# Mutating a minibinder against EspC

The target was the excreted virulence factor EspC (type VII ESX diderm) from Haloechinothrix, possibly a single domain of it.

Target sequence: MGGYEAIIGEIRRRGEDAIDVGEATAKVELGEAAGGIAAAMPGSAETPGEAEQLSEHWEGVLRDLGRRVSSYGDDMVRAAERYEEEDEPAAENLRLHTPGPGGPV

Starting binder: MSKKLKRARKKLLKILKEAMALVDKKMKKAKRKRKKSDDPDDDEDEEYLRKTKKFFGRMKRGYDTLGSEKEYKALVNFVEKFGIILLL

Structure prediction before any mutation:
């Protein structure tokens, strides 16, 4: 497997990693941490509501970021798949241009 | 006070100082962006950053009132997740 195929393989692997990171990022929940903050800061009746509001806002930011990262990773995987398909036609084209038989088979 | 509790407390204070510095940096950027634009979304960005800074300020002022390592770890976990967001 040559350098070109190793580069394509790296692009696919990085794309798959980005998909995984993006999905994990989009699933991050701050609600458990926000609940723990309420218990940790009991001196204010307003603290649980504030922690929830901040958590919901920033969870939305993380979901949007995670979806964008996953989309980027998916694009990388698709690009790698397209390059692999181009290699198959190139390999077939090489076989078609091989001179006629020089020996038995 | 246990060594684990002392370490958790010190970690929380360190992470809070770092996160509040990142919030300040983001707020300066948001204020410049708002002055260049009348977009209501720019006002919302600054509003939530200000609320986050205020919330971290309360956490920092009360950081030494917690009696358990679990409570400190919960705060550290929360602030660390915001650190990732604030670097974006």
């Amino acid at each position: 497997m040559g350098g070109y195929e190793a580069i394509i393989g790296e692009i696919r692997r990085r794309g798959e990693d980005a998909i995984d990171v993006g999905e994990a990022t989009a699933k991050v929940e701050l609600g458990e941490a926000a609940g723990g903050i309420a218990a940790a800061m009991p001196g204010s009746a307003e603290t649980p509501g504030e922690a929830e509001q901040l958590s919901e806002h920033w969870e939305g930011v993380l979901r949007d970021l995670g979806r964008r990262v996953s989309s980027y990773g998916d694009d990388m995987v698709r690009a790698a798949e397209r390059y692999e398909e181009e290699d198959e036609p190139a390999a077939e084209n090489l076989r078609l241009h091989t001179p006629g038989p020089g020996g038995p088979v | 006070m246990s060594k684990k509790l002392k370490r958790a407390r010190k970690k929380l204070l360190k992470i809070l100082k770092e996160a509040m510095a990142l919030v300040d940096k983001k707020m300066k950027k948001a204020k410049r962006k708002r002055k260049k634009s009348d977009d209501p979304d720019d006002d919302e960005d600054e509003e939530y950053l200000r609320k986050t800074k205020k919330f971290f300020g309360r956490m920092k002022r009360g950081y030494d009132t917690l009696g358990s390592e679990k409570e400190y770890k919960a705060l550290v976990n929360f602030v660390e997740k915001f650190g990732i967001i604030l670097l974006l």

All structures and effects on binding were computed rather than measured, and they may be mistaken.

Design 1. Should the binder take histidine in place of Phe55 (helix 2) and tryptophan in place of Glu71 (helix 3), recognition of the target was predicted to deteriorate. Neither this design nor the starting binder was docked reliably, so contacts could not explain the difference. The starting binder remained the reference, the best design so far and the one that received each new set of mutations.

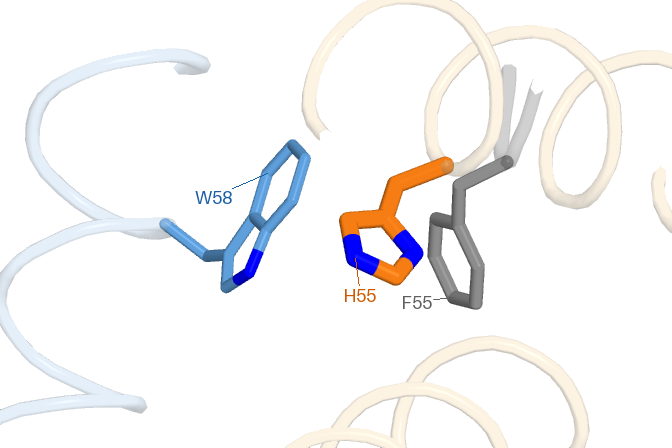
Histidine in place of Phe55 near target Trp58, with the old binder laid onto the new pose, the old side chain gray, the new one orange and target residues blue. Here and below, any dashes link polar atoms that lie close in one sampled model; the text goes by what most predictions agree on, which may be fewer bonds.

Design 2. With tyrosine in place of Arg58 (helix 2), leucine in place of Glu71 and phenylalanine in place of Lys81 (helix 3), the modelled binder engaged the target worse than the reference did. Trading charges for hydrophobic bulk produced no dependable complex, and the mutations were dropped.

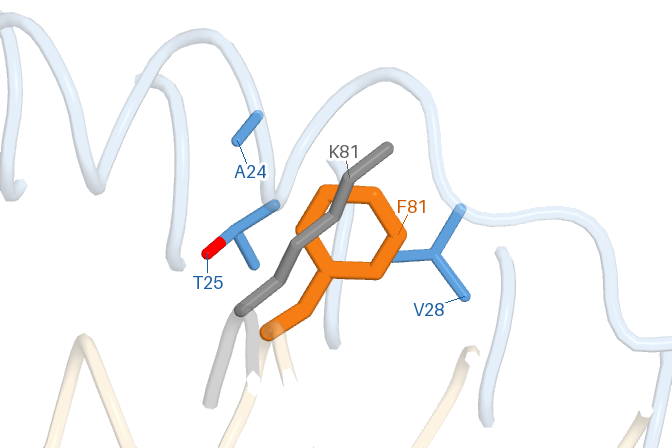
Phenylalanine in place of Lys81 near target Ala24, Thr25 and Val28, with the old binder laid onto the new pose.

Design 3. Given methionine in place of Arg58, aspartate in place of Asn77 and valine in place of Ile85, the last two on helix 3, the model expected diminished binding. The binder's placement stayed uncertain, so no cause could be identified, and nothing was kept.

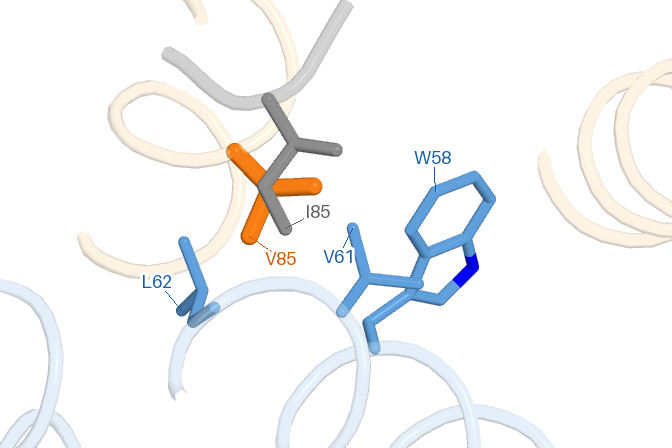
Valine in place of Ile85, with target Trp58, Val61 and Leu62.

Design 4. Should helix 3 carry glutamine in place of Phe78 and methionine in place of Phe82, recognition was expected to decline. Both mutations removed aromatic rings, but without a trustworthy complex the cost could not be traced to either. Both phenylalanines stayed.

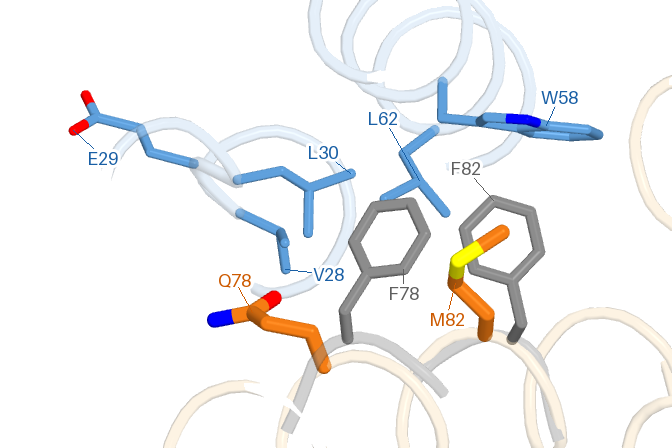
Glutamine in place of Phe78 and methionine in place of Phe82 near target Leu30, Trp58 and Leu62, with the old binder laid onto the new pose.

Design 5. With tryptophan in place of Tyr48 and valine in place of Met59 on helix 2, plus valine in place of Ile85, the target was predicted to be engaged about as well as by the reference. These hydrophobic exchanges left the binding mode unresolved and were not retained.

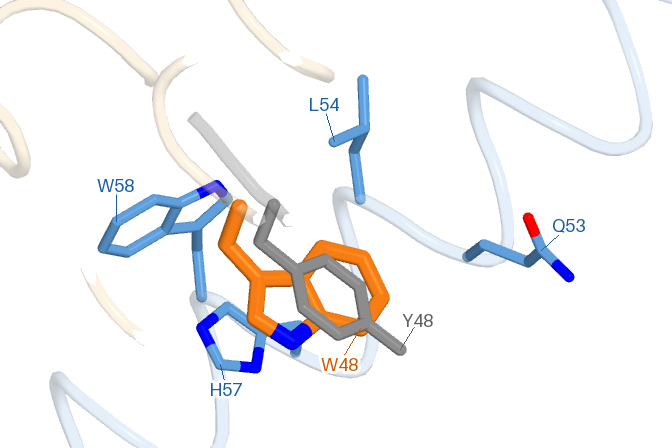
Tryptophan in place of Tyr48, with target Leu54, His57 and Trp58.

Design 6. Given lysine in place of Glu44 (helix 2), asparagine in place of Arg58 and glutamate in place of Lys81, the model expected weaker binding. The charge changes yielded no reliable contacts to interpret, and the reference stood.

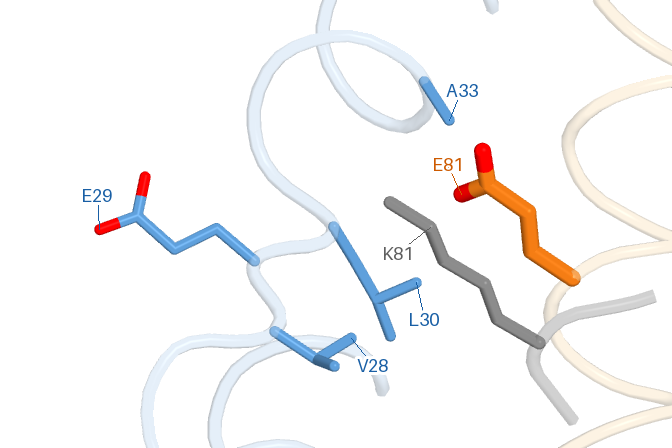
Glutamate in place of Lys81, with target Glu29, Leu30 and Ala33.

Design 7. Should helix 3 take alanine in place of Leu75 and methionine in place of Phe78, predicted recognition would continue essentially unaltered. Since the reference itself had no settled position on the target, the tie said little about either residue. Neither mutation was kept.

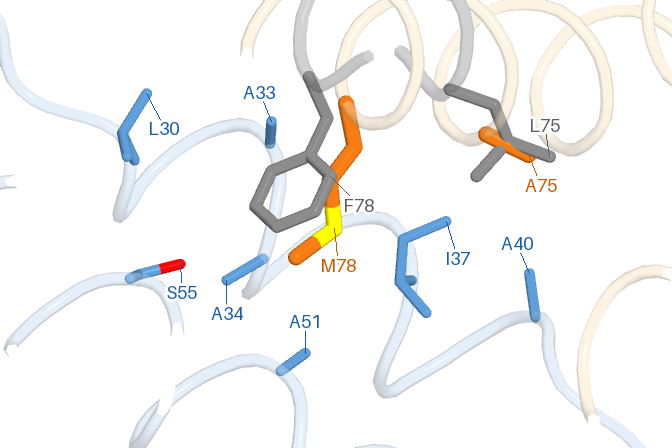
Methionine in place of Phe78 and alanine in place of Leu75, with target Ala33, Ala34, Ile37 and Ala40.

Design 8. With glutamine in place of Glu71 and valine in place of Ile85, the target was engaged far better in the model than by the reference. A well-defined complex appeared. Gln71 lay against target Ala40 and hydrogen-bonded to its backbone, while Val85 nestled against target Trp58 and Leu62.

A glutamine amide can donate a hydrogen bond to a backbone carbonyl, which glutamate normally cannot. Val85 had appeared in designs 3 and 5 without a gain, which pointed toward Gln71, although neither mutation was tested alone. This design became the reference.

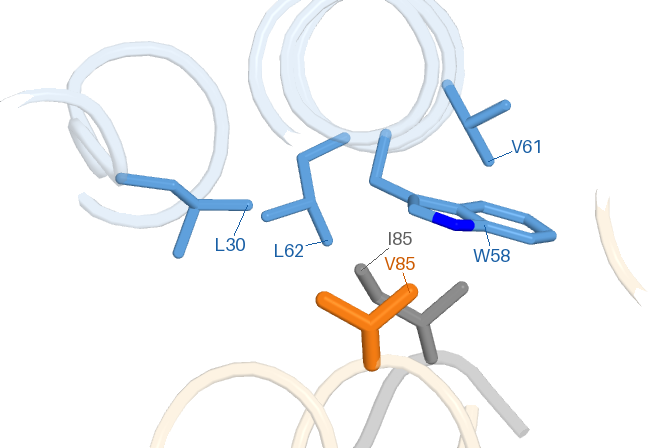
Valine in place of Ile85, with target Leu30, Trp58 and Leu62.

Design 9. Given tryptophan in place of Tyr48 and isoleucine in place of Leu88 at the binder's C terminus, the model expected diminished binding. Trp48 kept the tyrosine's contacts with target His57 and Trp58 and added Leu54. However, Leu88 had rested on target Leu65, whereas Ile88 only grazed target Thr25, Leu62 and Leu65. Binder Phe82 also left target Ser55. Looser terminal packing may have outweighed the larger ring, and both mutations were discarded.

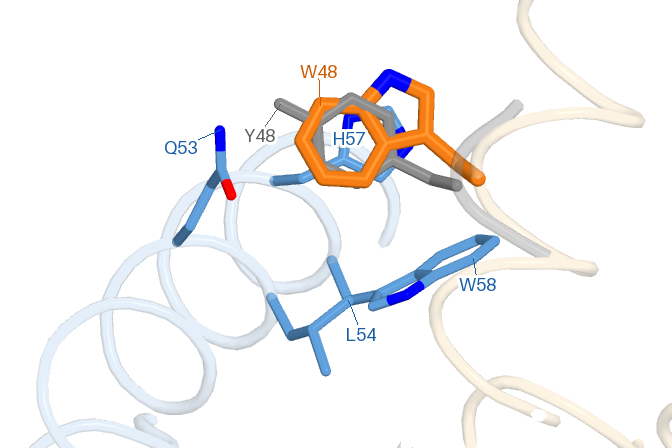
Tryptophan in place of Tyr48, with target Gln53, Leu54, His57 and Trp58.

Design 10. Should the binder take serine in place of Thr52 (helix 2), aspartate in place of Asn77 and methionine in place of Lys81, recognition was predicted to deteriorate sharply. Ser52 preserved the hydrogen bond to target Trp58, while Asp77 lost the asparagine's faint contact with target Ala33. Met81 settled on target Leu30, which the lysine had only brushed, and binder Phe82 lost its hold on target Leu30, Leu54 and Ser55. Dislodging that ring was a plausible cause, and the reference stayed.

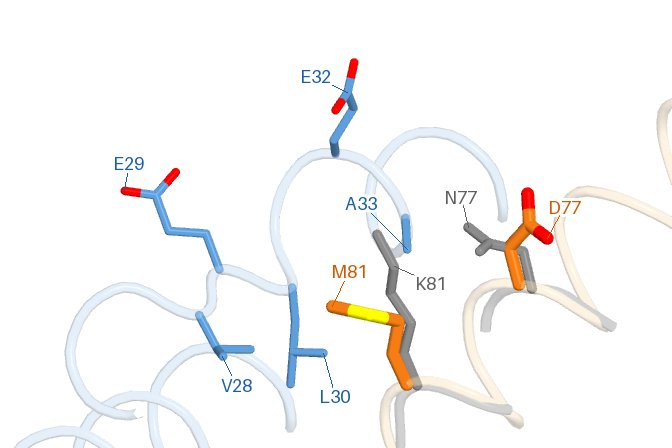
Methionine in place of Lys81 and aspartate in place of Asn77, with target Glu29, Leu30 and Ala33.

Design 11. With arginine in place of Gln71, glutamate in place of Leu75 and aspartate in place of Phe78, predicted engagement was far worse than for the reference. The defined complex vanished. Gln71 had bonded to the target backbone, Leu75 had covered target Ile37, Ala40 and Met41, and Phe78 had covered target Ala33, Ala34 and Ile37. This nonpolar face probably could not compensate for burying charges, so all three mutations were rejected.

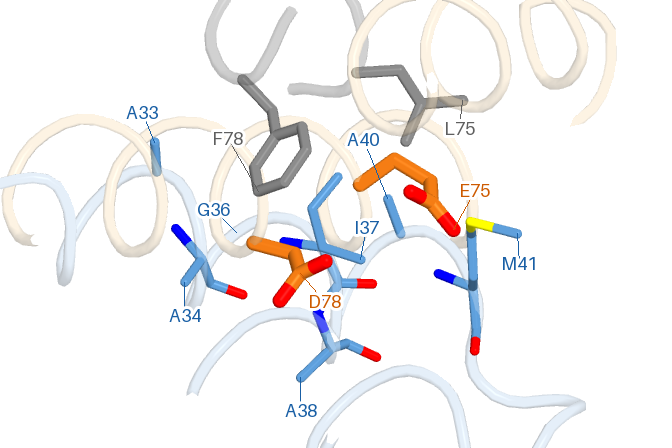
Aspartate in place of Phe78 and glutamate in place of Leu75, laid onto the earlier design's pose, with target Ala33, Ile37, Ala40 and Met41.

Design 12. Given arginine in place of Lys51 (helix 2) and isoleucine in place of Thr65 (the following loop), the model expected weaker binding. Lys51 had only skimmed target Leu54, whereas Arg51 formed a salt bridge with target Glu50 and a hydrogen bond to target Gln53. Binder Tyr48 also reached target Leu54. But binder Arg58 lost its own bridge to Glu50, and Phe82 left target Ser55. Position 65 made no lasting contact either way. The new salt bridge seemed merely to replace an old one, and neither mutation was kept.

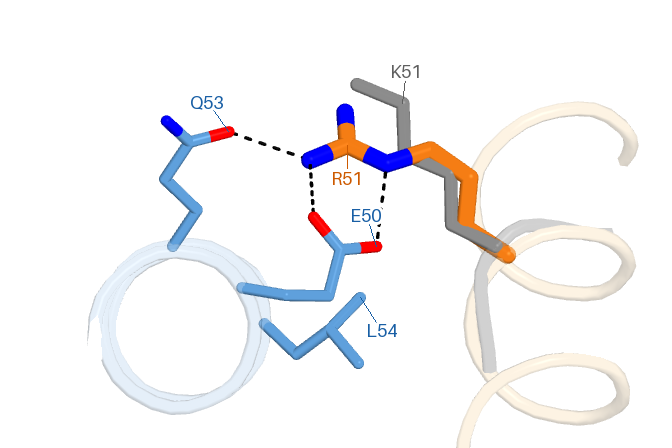
Arginine in place of Lys51, with target Glu50, Gln53 and Leu54.

Design 13. Should helix 2 carry threonine in place of Tyr48, isoleucine in place of Leu49 and tryptophan in place of Thr52, recognition was expected to fall steeply. The binder could no longer be placed reliably. All three original residues had met target Trp58, Tyr48 and Leu49 by packing and Thr52 through a hydrogen bond, and Tyr48 had also touched target His57. Removing one ring and adding a bulky one nearby probably spoiled this fit. The reference was unchanged.

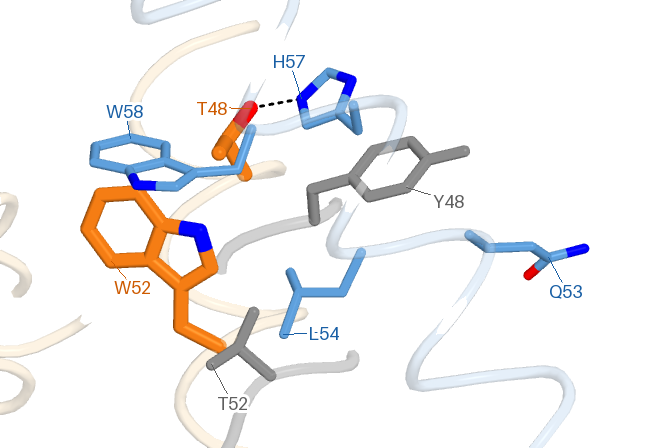
Threonine in place of Tyr48 and tryptophan in place of Thr52, with target Leu54, His57 and Trp58.

Design 14. With arginine in place of Lys51 and glutamate in place of Gly62 (helix 2), the modelled binder engaged the target better than the reference did. Gly62 had offered no stable contact, but Glu62 lay on target Met41 and hydrogen-bonded to target Ser44 and Thr47, whose hydroxyls suit a carboxylate. Arg51 again bound target Glu50 and Gln53 and, like Tyr48, leaned on target Leu54. Binder Arg58 moved its salt bridge from target Glu50 to Glu46, while Phe82 left target Ser55 and Leu88 left target Leu65.

Since Arg51 had not sufficed in design 12, Glu62 was the likelier contributor, though it was not isolated. Both entered the reference.

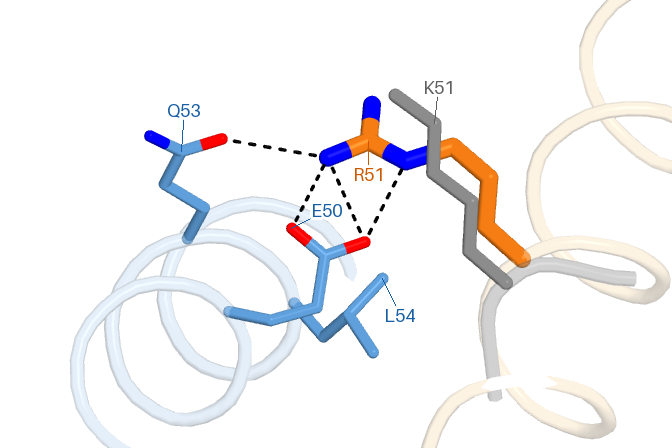
Arginine in place of Lys51, with target Glu50, Gln53 and Leu54.

Design 15. Given tryptophan in place of Tyr48, alanine in place of Leu75 and isoleucine in place of Leu88, the model expected roughly unaltered binding. Positions 48 and 88 kept their partners. Ala75 scarcely reached target Ile37 and lost target Met41, but binder Leu66 moved onto target Ala40, and Gln71 shifted its backbone hydrogen bond from Ala40 to Ala39. Binder Arg51 left target Leu54, and Val85 left target Trp58. Gains and losses apparently balanced, and nothing was carried forward.

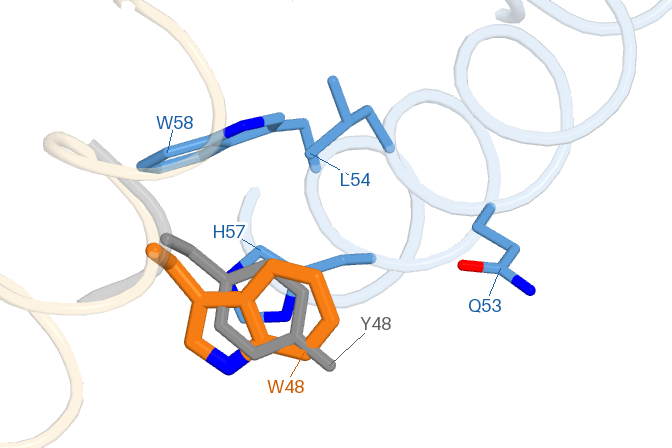
Tryptophan in place of Tyr48, with target Leu54, His57 and Trp58.

Design 16. Should the binder take tryptophan in place of Tyr48, proline in place of Leu66 (the loop before helix 3) and valine in place of Leu75, recognition was predicted to improve. Pro66 and Val75 maintained contact with target Met41, and binder Met59 and Thr65 joined them around it. Val75 gave up target Ile37, and Trp48 held target Leu54 and His57 but not Trp58. Binder Arg58 regained target Glu50 as Arg51 lost its contacts.

Proline restricts the backbone and may have shaped the loop around Met41. Trp48 had accompanied ties and a loss before, so it could not simply be credited. All three mutations joined the reference.

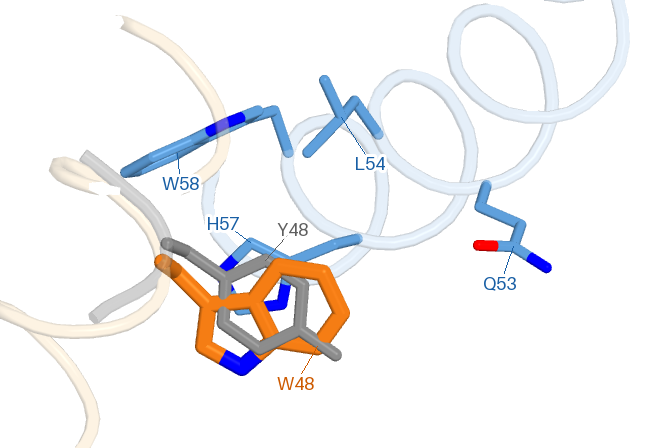
Tryptophan in place of Tyr48, with target Gln53, Leu54, His57 and Trp58.

Design 17. With serine in place of Phe55 and valine in place of Gln71, the target was predicted to be engaged far worse than by the reference. Phe55 had spread across target Thr47, Glu50, Ala51 and Leu54, a surface that the small serine hardly reached. Val71 still touched target Ala40, but its side chain could not bond to the Ala39 backbone. Binder Met59, Thr65 and Pro66 all came away from target Met41. New contacts with target Ile37, Leu54 and His57 evidently did not compensate, and both mutations were dropped.

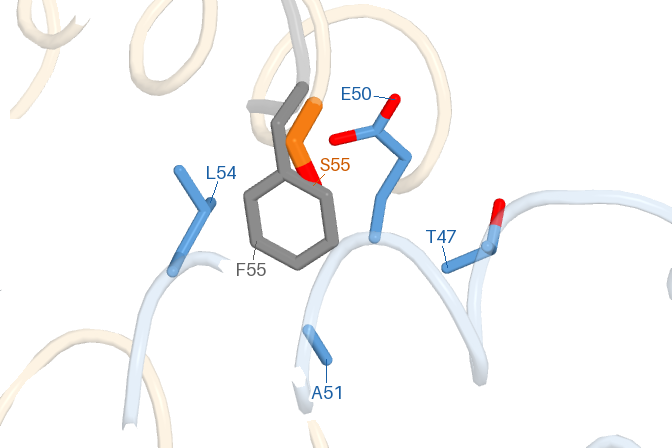
Serine in place of Phe55, with target Thr47, Glu50, Ala51 and Leu54.

Design 18. Given alanine in place of Lys33 (helix 1) and lysine in place of Ala74 (helix 3), the model expected essentially unchanged binding. Position 33 made no stable contact in either form, and position 74 only brushed target Ala40. Binder Arg51 recovered its hydrogen bond to target Gln53 without evident benefit. Both positions appeared peripheral, and the reference stood.

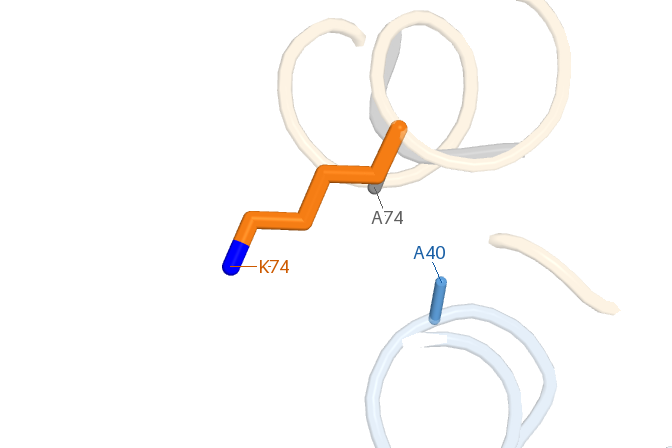
Lysine in place of Ala74, with target Ala40.

Design 19. Should the binder carry serine in place of Glu62, valine in place of Pro66 and phenylalanine in place of Leu88, recognition was predicted to deteriorate greatly. Ser62 lost the hydrogen bonds to target Ser44 and Thr47, presumably being too short. Val66 still met target Met41, but binder Thr65 no longer did. Phe88 added target Leu65 to its contact with Leu62, Val75 reached target Ile37, and Arg51 bonded to target Gln53. These gains apparently failed to offset the losses around Met41 and Ser44, and the mutations were not kept.

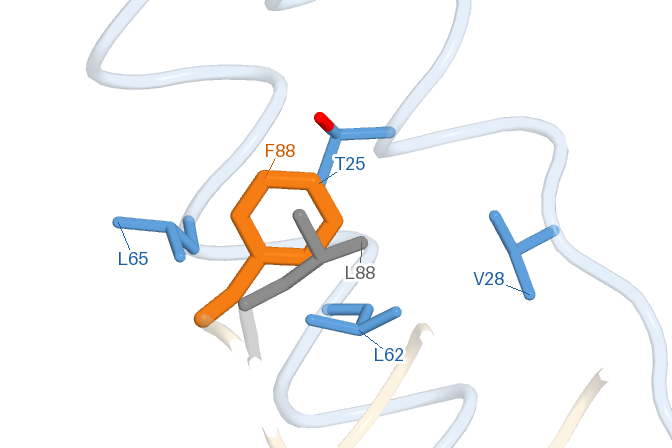
Phenylalanine in place of Leu88, with target Val28, Leu62 and Leu65.

The best design overall was design 16, which had a confidently modelled interface and was predicted to bind far better than the starting binder. It carried Trp48, Arg51, Glu62, Pro66, Gln71, Val75 and Val85.

Final binder: MSKKLKRARKKLLKILKEAMALVDKKMKKAKRKRKKSDDPDDDEDEEWLRRTKKFFGRMKREYDTPGSEKQYKAVVNFVEKFGIVLLL

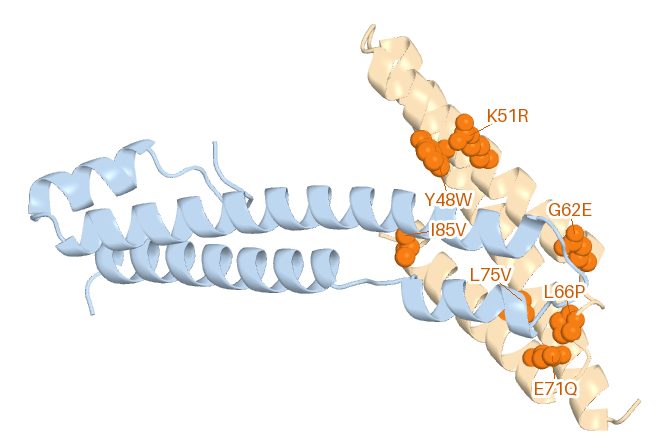
The final complex, with the target pale blue, the binder pale orange and side chains that differ from the start as orange spheres.

The predictions favored a largely hydrophobic face built from binder helices 2 and 3 and the loop between them. Aromatic rings covered the broad surfaces: Phe55 over target Thr47, Glu50, Ala51 and Leu54, Phe78 over target Ala33, Ala34, Ile37 and Ala51, Phe82 over target Leu30, Leu54 and Trp58, and tryptophan or tyrosine at 48 beside target His57. Aliphatic Leu49, Val85 and Leu88 filled in around target Trp58 and Leu62, while Met59, Thr65, Pro66 and Val75 enclosed target Met41.

Polar residues were favored where they had specific partners. Binder Gln71 bonded to the target backbone at Ala39 or Ala40, Glu62 reached target Ser44 and Thr47, Arg58 paired with target Glu46 and Glu50, and Thr52 bonded to target Trp58.

Because mutations always came in groups, the cautions were inferences. The predictions argued against charges at binder positions 75 and 78, small side chains at 55 and 62, loss of the amide at 71, removal of the ring at 48 together with added bulk at 52, and changes that displaced Phe82 or opened the cluster around target Met41.